The target is a bacterial DUF5659 domain-containing protein: MKKPLAFHDIYCVAFADLKGIPIKLTREGNRVIFLLPDEPNTYRVLGEFNNNPSLPLLDFVTHLKKIRAQMIALRG

The starting nanobody, numbered sequentially along its chain, is: QVQLVESGGGLVQAGGSLRLSCAASGFTISSYHAYWYRQAPGKEREWVAAITDEDDRTRYADSVKGRFTISRDNAKNTVYLQMNSLKPEDTAVYYCNVFNPRSAFGEDNYWGQGTQVTVSA

Predicted structure:
Amino acid sequence: MKKPLAFHDIYCVAFADLKGIPIKLTREGNRVIFLLPDEPNTYRVLGEFNNNPSLPLLDFVTHLKKIRAQMIALRG
Amino acid sequence: QVQLVESGGGLVQAGGSLRLSCAASGFTISSYHAYWYRQAPGKEREWVAAITDEDDRTRYADSVKGRFTISRDNAKNTVYLQMNSLKPEDTAVYYCNVFNPRSAFGEDNYWGQGTQVTVSA
Repeated sequence: MKKPLAFHDIYCVAFADLKGIPIKLTREGNRVIFLLPDEPNTYRVLGEFNNNPSLPLLDFVTHLKKIRAQMIALRG
Repeated sequence: QVQLVESGGGLVQAGGSLRLSCAASGFTISSYHAYWYRQAPGKEREWVAAITDEDDRTRYADSVKGRFTISRDNAKNTVYLQMNSLKPEDTAVYYCNVFNPRSAFGEDNYWGQGTQVTVSA
């Protein structure tokens, strides 16, 4: 099993979630970190995010709210 | 001041090789994931290769796997892309991008200006 990529950035993670990348959350001390699979599709999607993509705005907001809710639930 | 500067592009015949460099100043590149992208005229920018910030894991797009190698020299604060067995379809502007995975709001996401690679038949 490949070691996952670890991120703190909720915005790139919400975009990845919208694109179908499986997102896992874990607690590290008082912080939540986001774990993405270390696979070519993840890097492609992150590259799309970094290149200022066009996307359905409310779909992104939906995914951002979902990820935020999961983060809050894990942190307490 | 933070800068990423690509170099090493040029005109080369098919089957040839080029080595691209991405030199960082104003920050330590070893703390960042580093990526190479390329954009051909009239096409969207596409991911080519990546190297992770600590354990130097590398990944490649299928179209370049086996021909391109990404590497990092932390002493020179530079990321490289070794391109072998070049094909005309590799013709593009190549961009270096770095991203701090510990950035919470995308503050540490930097792009270079790009370097042209032209592969002739």

All structures and binding effects described here are computed, not measured in a laboratory.

Where p.Asp55Ser and p.Phe99Pro are made, the nanobody's predicted affinity falls far below that of the starting design, which serves as the first reference. Its Asp55, in CDR2, only grazes target Lys3, while its Phe99, in CDR3, rests against target Phe7. The candidate has no reliable bound structure. Proline removes an aromatic surface and constrains the backbone, either of which might matter.

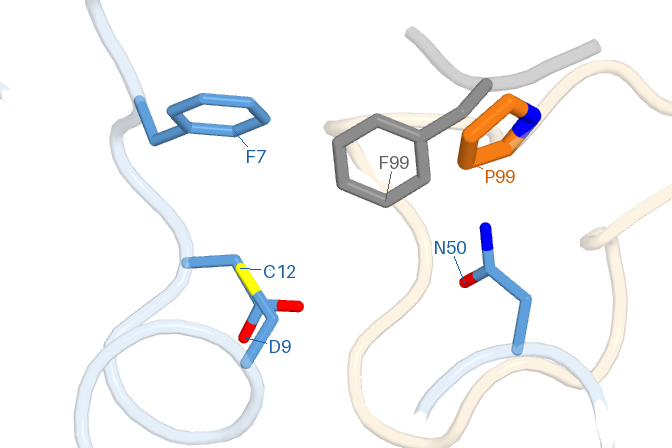
Replacement p.Phe99Pro, overlaid on the earlier pose, with the old side chain gray, the new one orange, and target Phe7, Asp9, Cys12 and Asn50 blue. Dashes in these pictures mark polar contacts in a single prediction; the text follows the consensus of the predictions, so the two can differ.

In terms of predicted binding, p.Arg57Tyr with p.Arg102Gln is a long step backward. In CDR2, Arg57 forms a salt bridge with target Asp38 and a hydrogen bond to the backbone of target Lys3, whereas CDR3's Arg102 hardly reaches target His8. No convincing complex emerges, plausibly because neutral tyrosine cannot keep the charge pair.

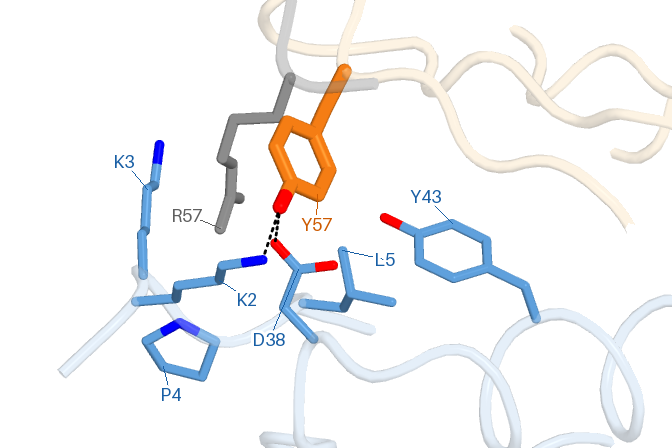
Replacement p.Arg57Tyr beside target Lys3, Leu5 and Asp38.

Together, p.Arg59Gly, p.Phe99Trp and p.Pro101Glu are expected to improve binding greatly, and this candidate becomes the reference. The nanobody shifts on the target. Its Trp99 lies against target Leu46 and Asn50 instead of Phe7. Its Glu101 hydrogen-bonds to the backbone of target His8 and Asp9, where proline had touched Phe7 and made a backbone bond to His8.

In CDR2, losing Arg59 sacrifices a salt bridge with target Asp38 but removes a positive charge close to target Lys2. Binder Tyr35 also gains a hydrogen bond to the backbone of target Tyr43. The gain cannot be assigned to any one replacement.

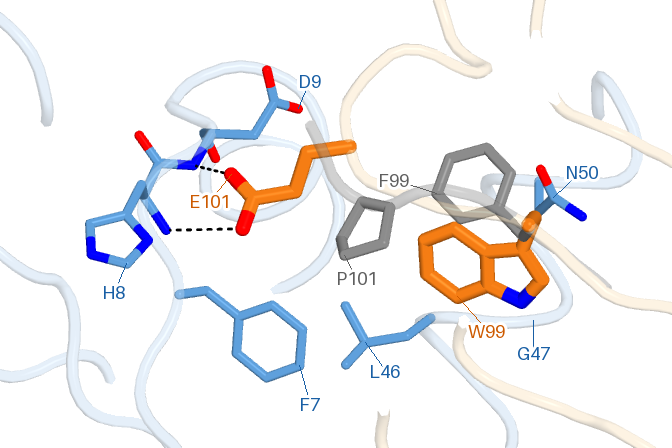
Replacements p.Pro101Glu and p.Phe99Trp near target His8, Asp9, Leu46 and Asn50, with the old binder overlaid on the new pose.

For the candidate carrying p.Thr52Ala and p.Gly59Ala, the computed result is parity with the reference, which is retained. In CDR2, Ala59 settles against target Pro40 and Tyr43, while Ala52 gives up threonine's faint contact with target Leu5. Hydrogen bonds from binder Thr58 and Asn97 also disappear, so small gains and losses may cancel.

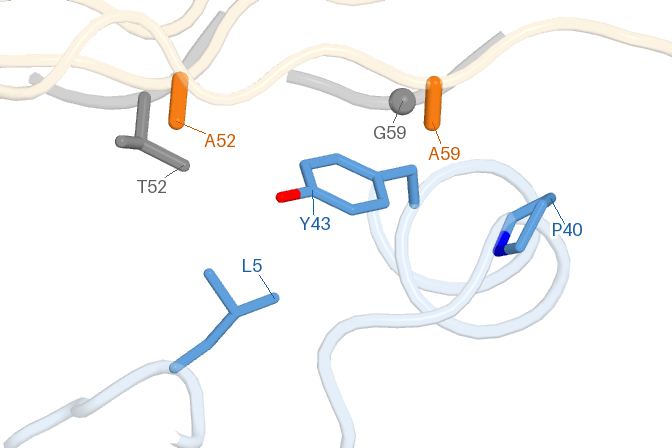
Replacements p.Gly59Ala and p.Thr52Ala with target Leu5, Pro40 and Tyr43.

With p.Ala50His, p.Thr52Ile and p.Arg57Tyr, the modelled grip on the target loosens sharply, and no dependable placement is found. Binder Ala50 sits against target Tyr43, with binder Thr52 close by, so larger side chains may crowd that ring. The loss of the binder's Arg57 salt bridge is another possible cause.

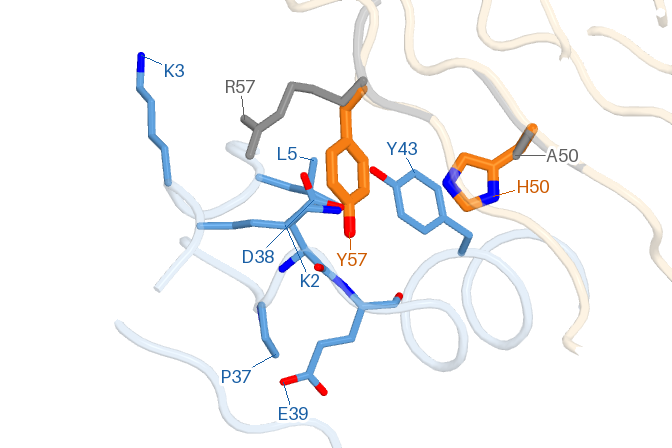
Replacements p.Arg57Tyr and p.Ala50His, overlaid on the earlier pose, near target Lys3, Asp38 and Tyr43.

Given p.Gly59Ala, p.Trp99Leu and p.Glu101Asp, predicted binding drops steeply, leaving the bound arrangement uncertain. Binder Ala59 was tolerated in an earlier combination, which points toward the CDR3 replacements. Leucine offers less surface than tryptophan to target Leu46 and Asn50, and aspartate may be too short to reach the backbone of target His8 and Asp9.

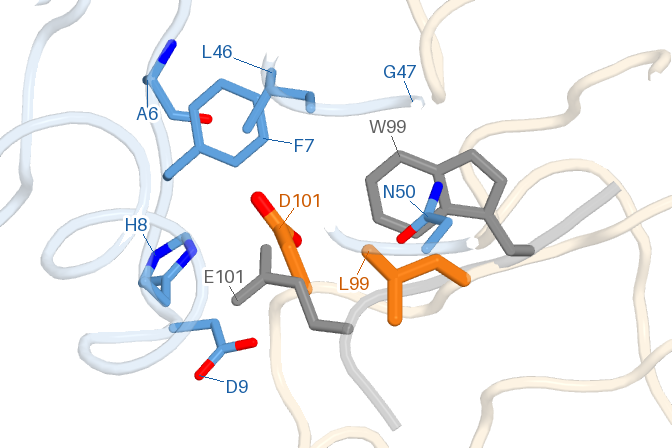
Replacements p.Glu101Asp and p.Trp99Leu with target His8, Asp9, Leu46 and Asn50.

Where p.Ser30Arg, p.Gly106Lys and p.Asp108Asn are made, predicted affinity climbs, and the candidate becomes the reference. None of these CDR1 and CDR3 positions touches the target consistently, before or after, and some hydrogen bonds to target Asn50 and Asn51 are lost. Each replacement makes the nanobody's net charge more positive, but the contacts do not explain the gain.

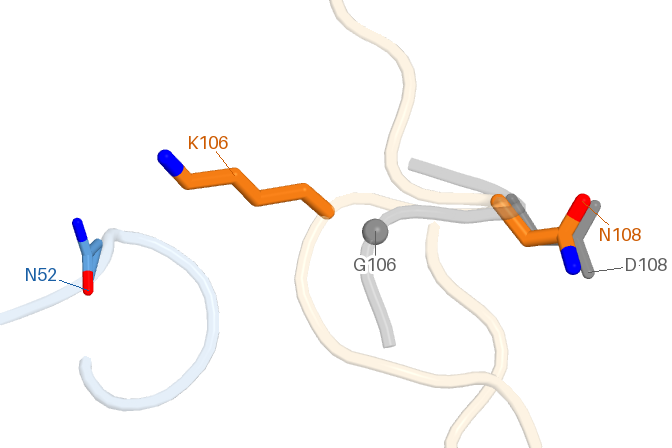
Replacements p.Gly106Lys and p.Asp108Asn, shown with target Asn52.

For computed binding, p.Gly59Leu with p.Glu101Tyr is a major setback, and the candidate cannot be placed reliably. Tyrosine lacks the carboxylate that suits binder Glu101 to the backbone of target His8 and Asp9. Leucine also adds considerable bulk where glycine only brushes target Tyr43, so either could be responsible.

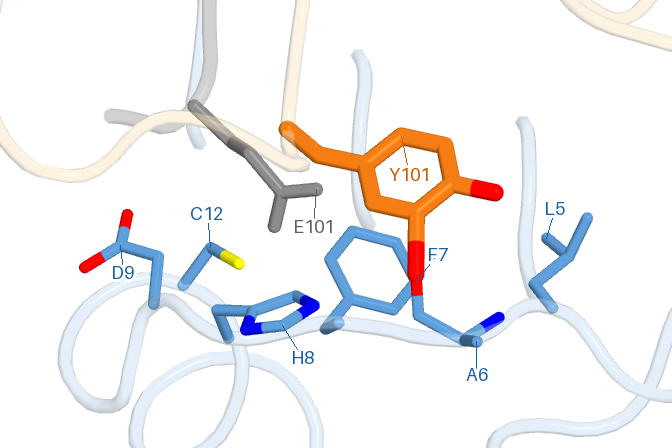
Replacement p.Glu101Tyr beside target Phe7, His8 and Asp9.

The combination of p.Arg57Met, p.Thr58Leu and p.Gly59Arg is expected to weaken binding severely. In the reference, this CDR2 stretch pairs with target Asp38 through Arg57 and bonds to target Tyr43 through the Thr58 backbone. The candidate yields no trustworthy complex, suggesting that arginine restored at binder position 59 cannot make up for the neighbouring changes.

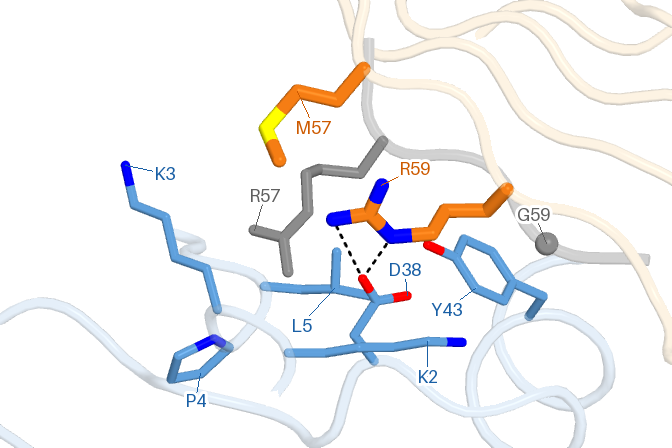
Replacements p.Arg57Met and p.Gly59Arg near target Lys2, Asp38 and Tyr43.

For p.Arg57Tyr, p.Gly59Asp and p.Asn109Gly, the predicted result is a heavy loss, with no well-defined binding mode. CDR2 loses its positive partner for target Asp38 and acquires a negative charge that may repel it. In CDR3, glycine replaces an asparagine that hydrogen-bonds to the backbone of target Asn50.

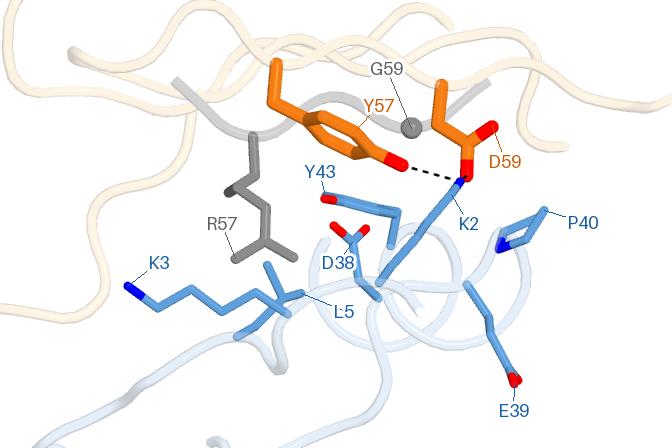
Replacements p.Arg57Tyr and p.Gly59Asp with target Asp38, Glu39, Pro40 and Tyr43.

The modelled grip of the candidate with p.Arg57Tyr and p.Glu101Tyr loosens greatly, and its position on the target is unresolved. Both original side chains are charged and bond to the target's backbone, at Lys3 for arginine and at His8 and Asp9 for glutamate. Rigid phenolic rings probably reproduce those interactions poorly.

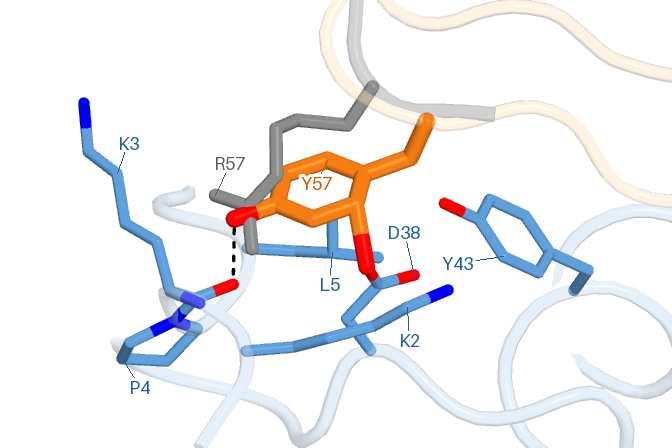
Replacement p.Arg57Tyr among target Lys3, Pro4, Leu5 and Asp38.

Given p.Arg57Met and p.Phe105Met, computed binding falls markedly, with no credible docked structure. Methionine keeps much of arginine's flexibility but offers no charge to target Asp38. In CDR3, the second replacement removes an aromatic ring that rests on target Phe49, and the two effects cannot be separated.

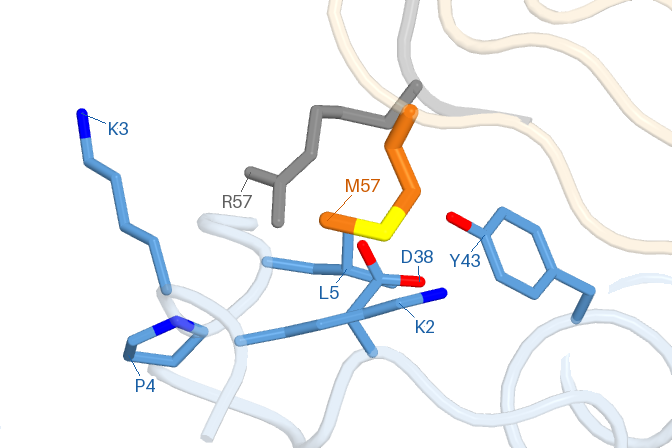
Replacement p.Arg57Met, overlaid on the earlier pose, beside target Lys3, Leu5 and Asp38.

Where p.Tyr35Asp and p.Gly59Ser are made, predicted affinity plunges. In CDR1, Tyr35 lies against target Tyr43 and Gly47 and hydrogen-bonds to their backbone, whereas the short aspartate makes no lasting contact. Binder Ser59 does meet target Tyr43, but binder His33 loses its contact with target Phe7. Removing the ring from the target's helix seems the likelier cause.

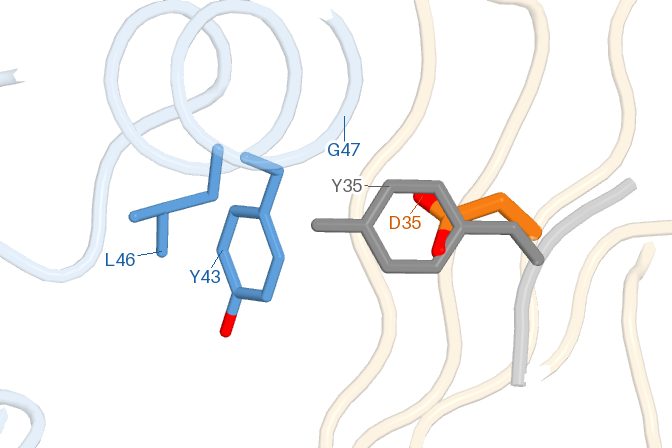
Replacement p.Tyr35Asp with target Tyr43, Leu46 and Gly47.

In terms of predicted binding, p.His33Phe with p.Arg57Thr is a large step down from the reference. In CDR1, Phe33 preserves histidine's contact with target Phe7. Binder Thr57, however, only skims target Lys2, Asp38 and Tyr43, and binder Tyr35 loses its bonds to the target backbone. Threonine appears to lack both the reach and the charge that suit this site.

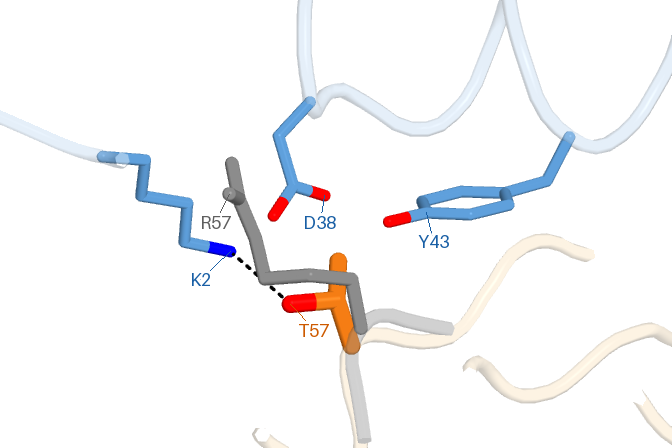
Replacement p.Arg57Thr near target Lys2, Asp38 and Tyr43, with the old binder overlaid on the new pose.

The pair p.Tyr35Asp and p.Arg57Leu is expected to weaken binding drastically. It removes both the ring lying on target Tyr43 and Gly47 and the charge paired with target Asp38. No reliable complex is obtained, consistent with earlier losses involving these positions.

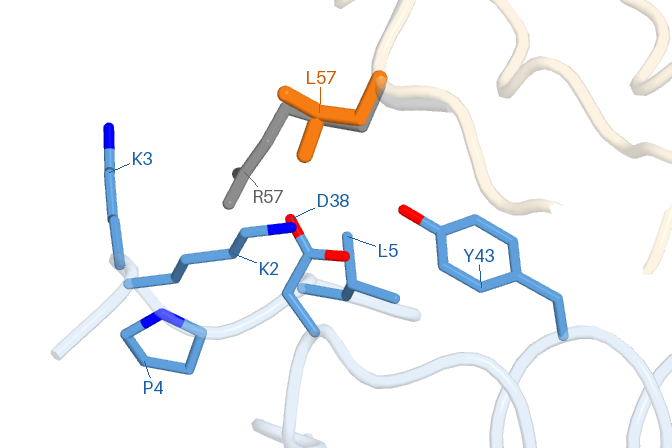
Replacement p.Arg57Leu, overlaid on the earlier pose, with target Lys3, Leu5 and Asp38.

For p.Ala50Ser with p.Phe105His, the computed result is a gain, and the candidate becomes the reference. Both positions nevertheless touch the target less: binder Ser50 only grazes target Tyr43, and binder His105 gives up the contact with target Phe49. Meanwhile, binder Tyr35 moves from target Tyr43 toward target Asn50, and framework Tyr37 regains packing and a hydrogen bond at the backbone of target Gly47. The benefit may come from this resettling along the helix.

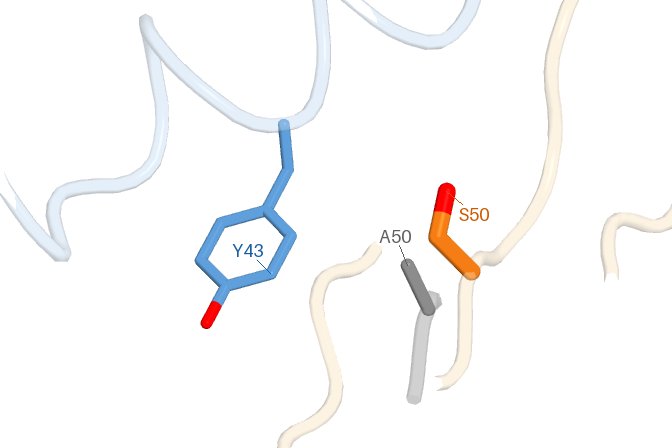
Replacement p.Ala50Ser beside target Tyr43.

This candidate is the best overall and is predicted to bind far better than the starting nanobody. It carries p.Ser30Arg, p.Ala50Ser, p.Arg59Gly, p.Phe99Trp, p.Pro101Glu, p.Phe105His, p.Gly106Lys and p.Asp108Asn.

Its sequence is: QVQLVESGGGLVQAGGSLRLSCAASGFTIRSYHAYWYRQAPGKEREWVASITDEDDRTGYADSVKGRFTISRDNAKNTVYLQMNSLKPEDTAVYYCNVWNERSAHKENNYWGQGTQVTVSA

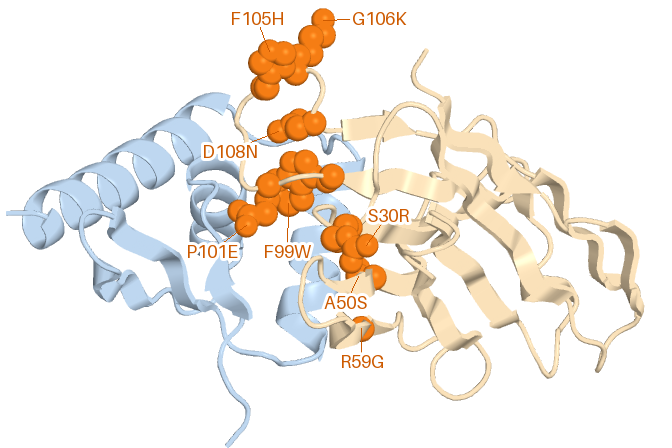
The whole final complex, with the target pale blue, the binder pale orange, and side chains that differ from the start as orange spheres.

The predictions favor a binder that combines long, charged side chains at the target's loops with aromatic surfaces along its helix. In the final model, binder Arg57 pairs with target Asp38 and bonds to the backbone of target Lys3 and Pro4, while binder Glu101 holds the backbone of target His8 and Asp9. The binder's Tyr35, Tyr37 and Trp47 line the helix around target Gly47, its Trp99 meets target Asp9, Cys12, Phe49 and Asn50, and its His33 covers target Phe7.

Small residues are favored at binder positions 50 and 59, near target Tyr43, and added positive charge outside the contact surface may help. The predictions argue against replacing binder Arg57 with an uncharged residue, Tyr35 with aspartate, Trp99 with leucine, or Glu101 with aspartate or tyrosine, although each of these cautions rests on candidates carrying several replacements at once.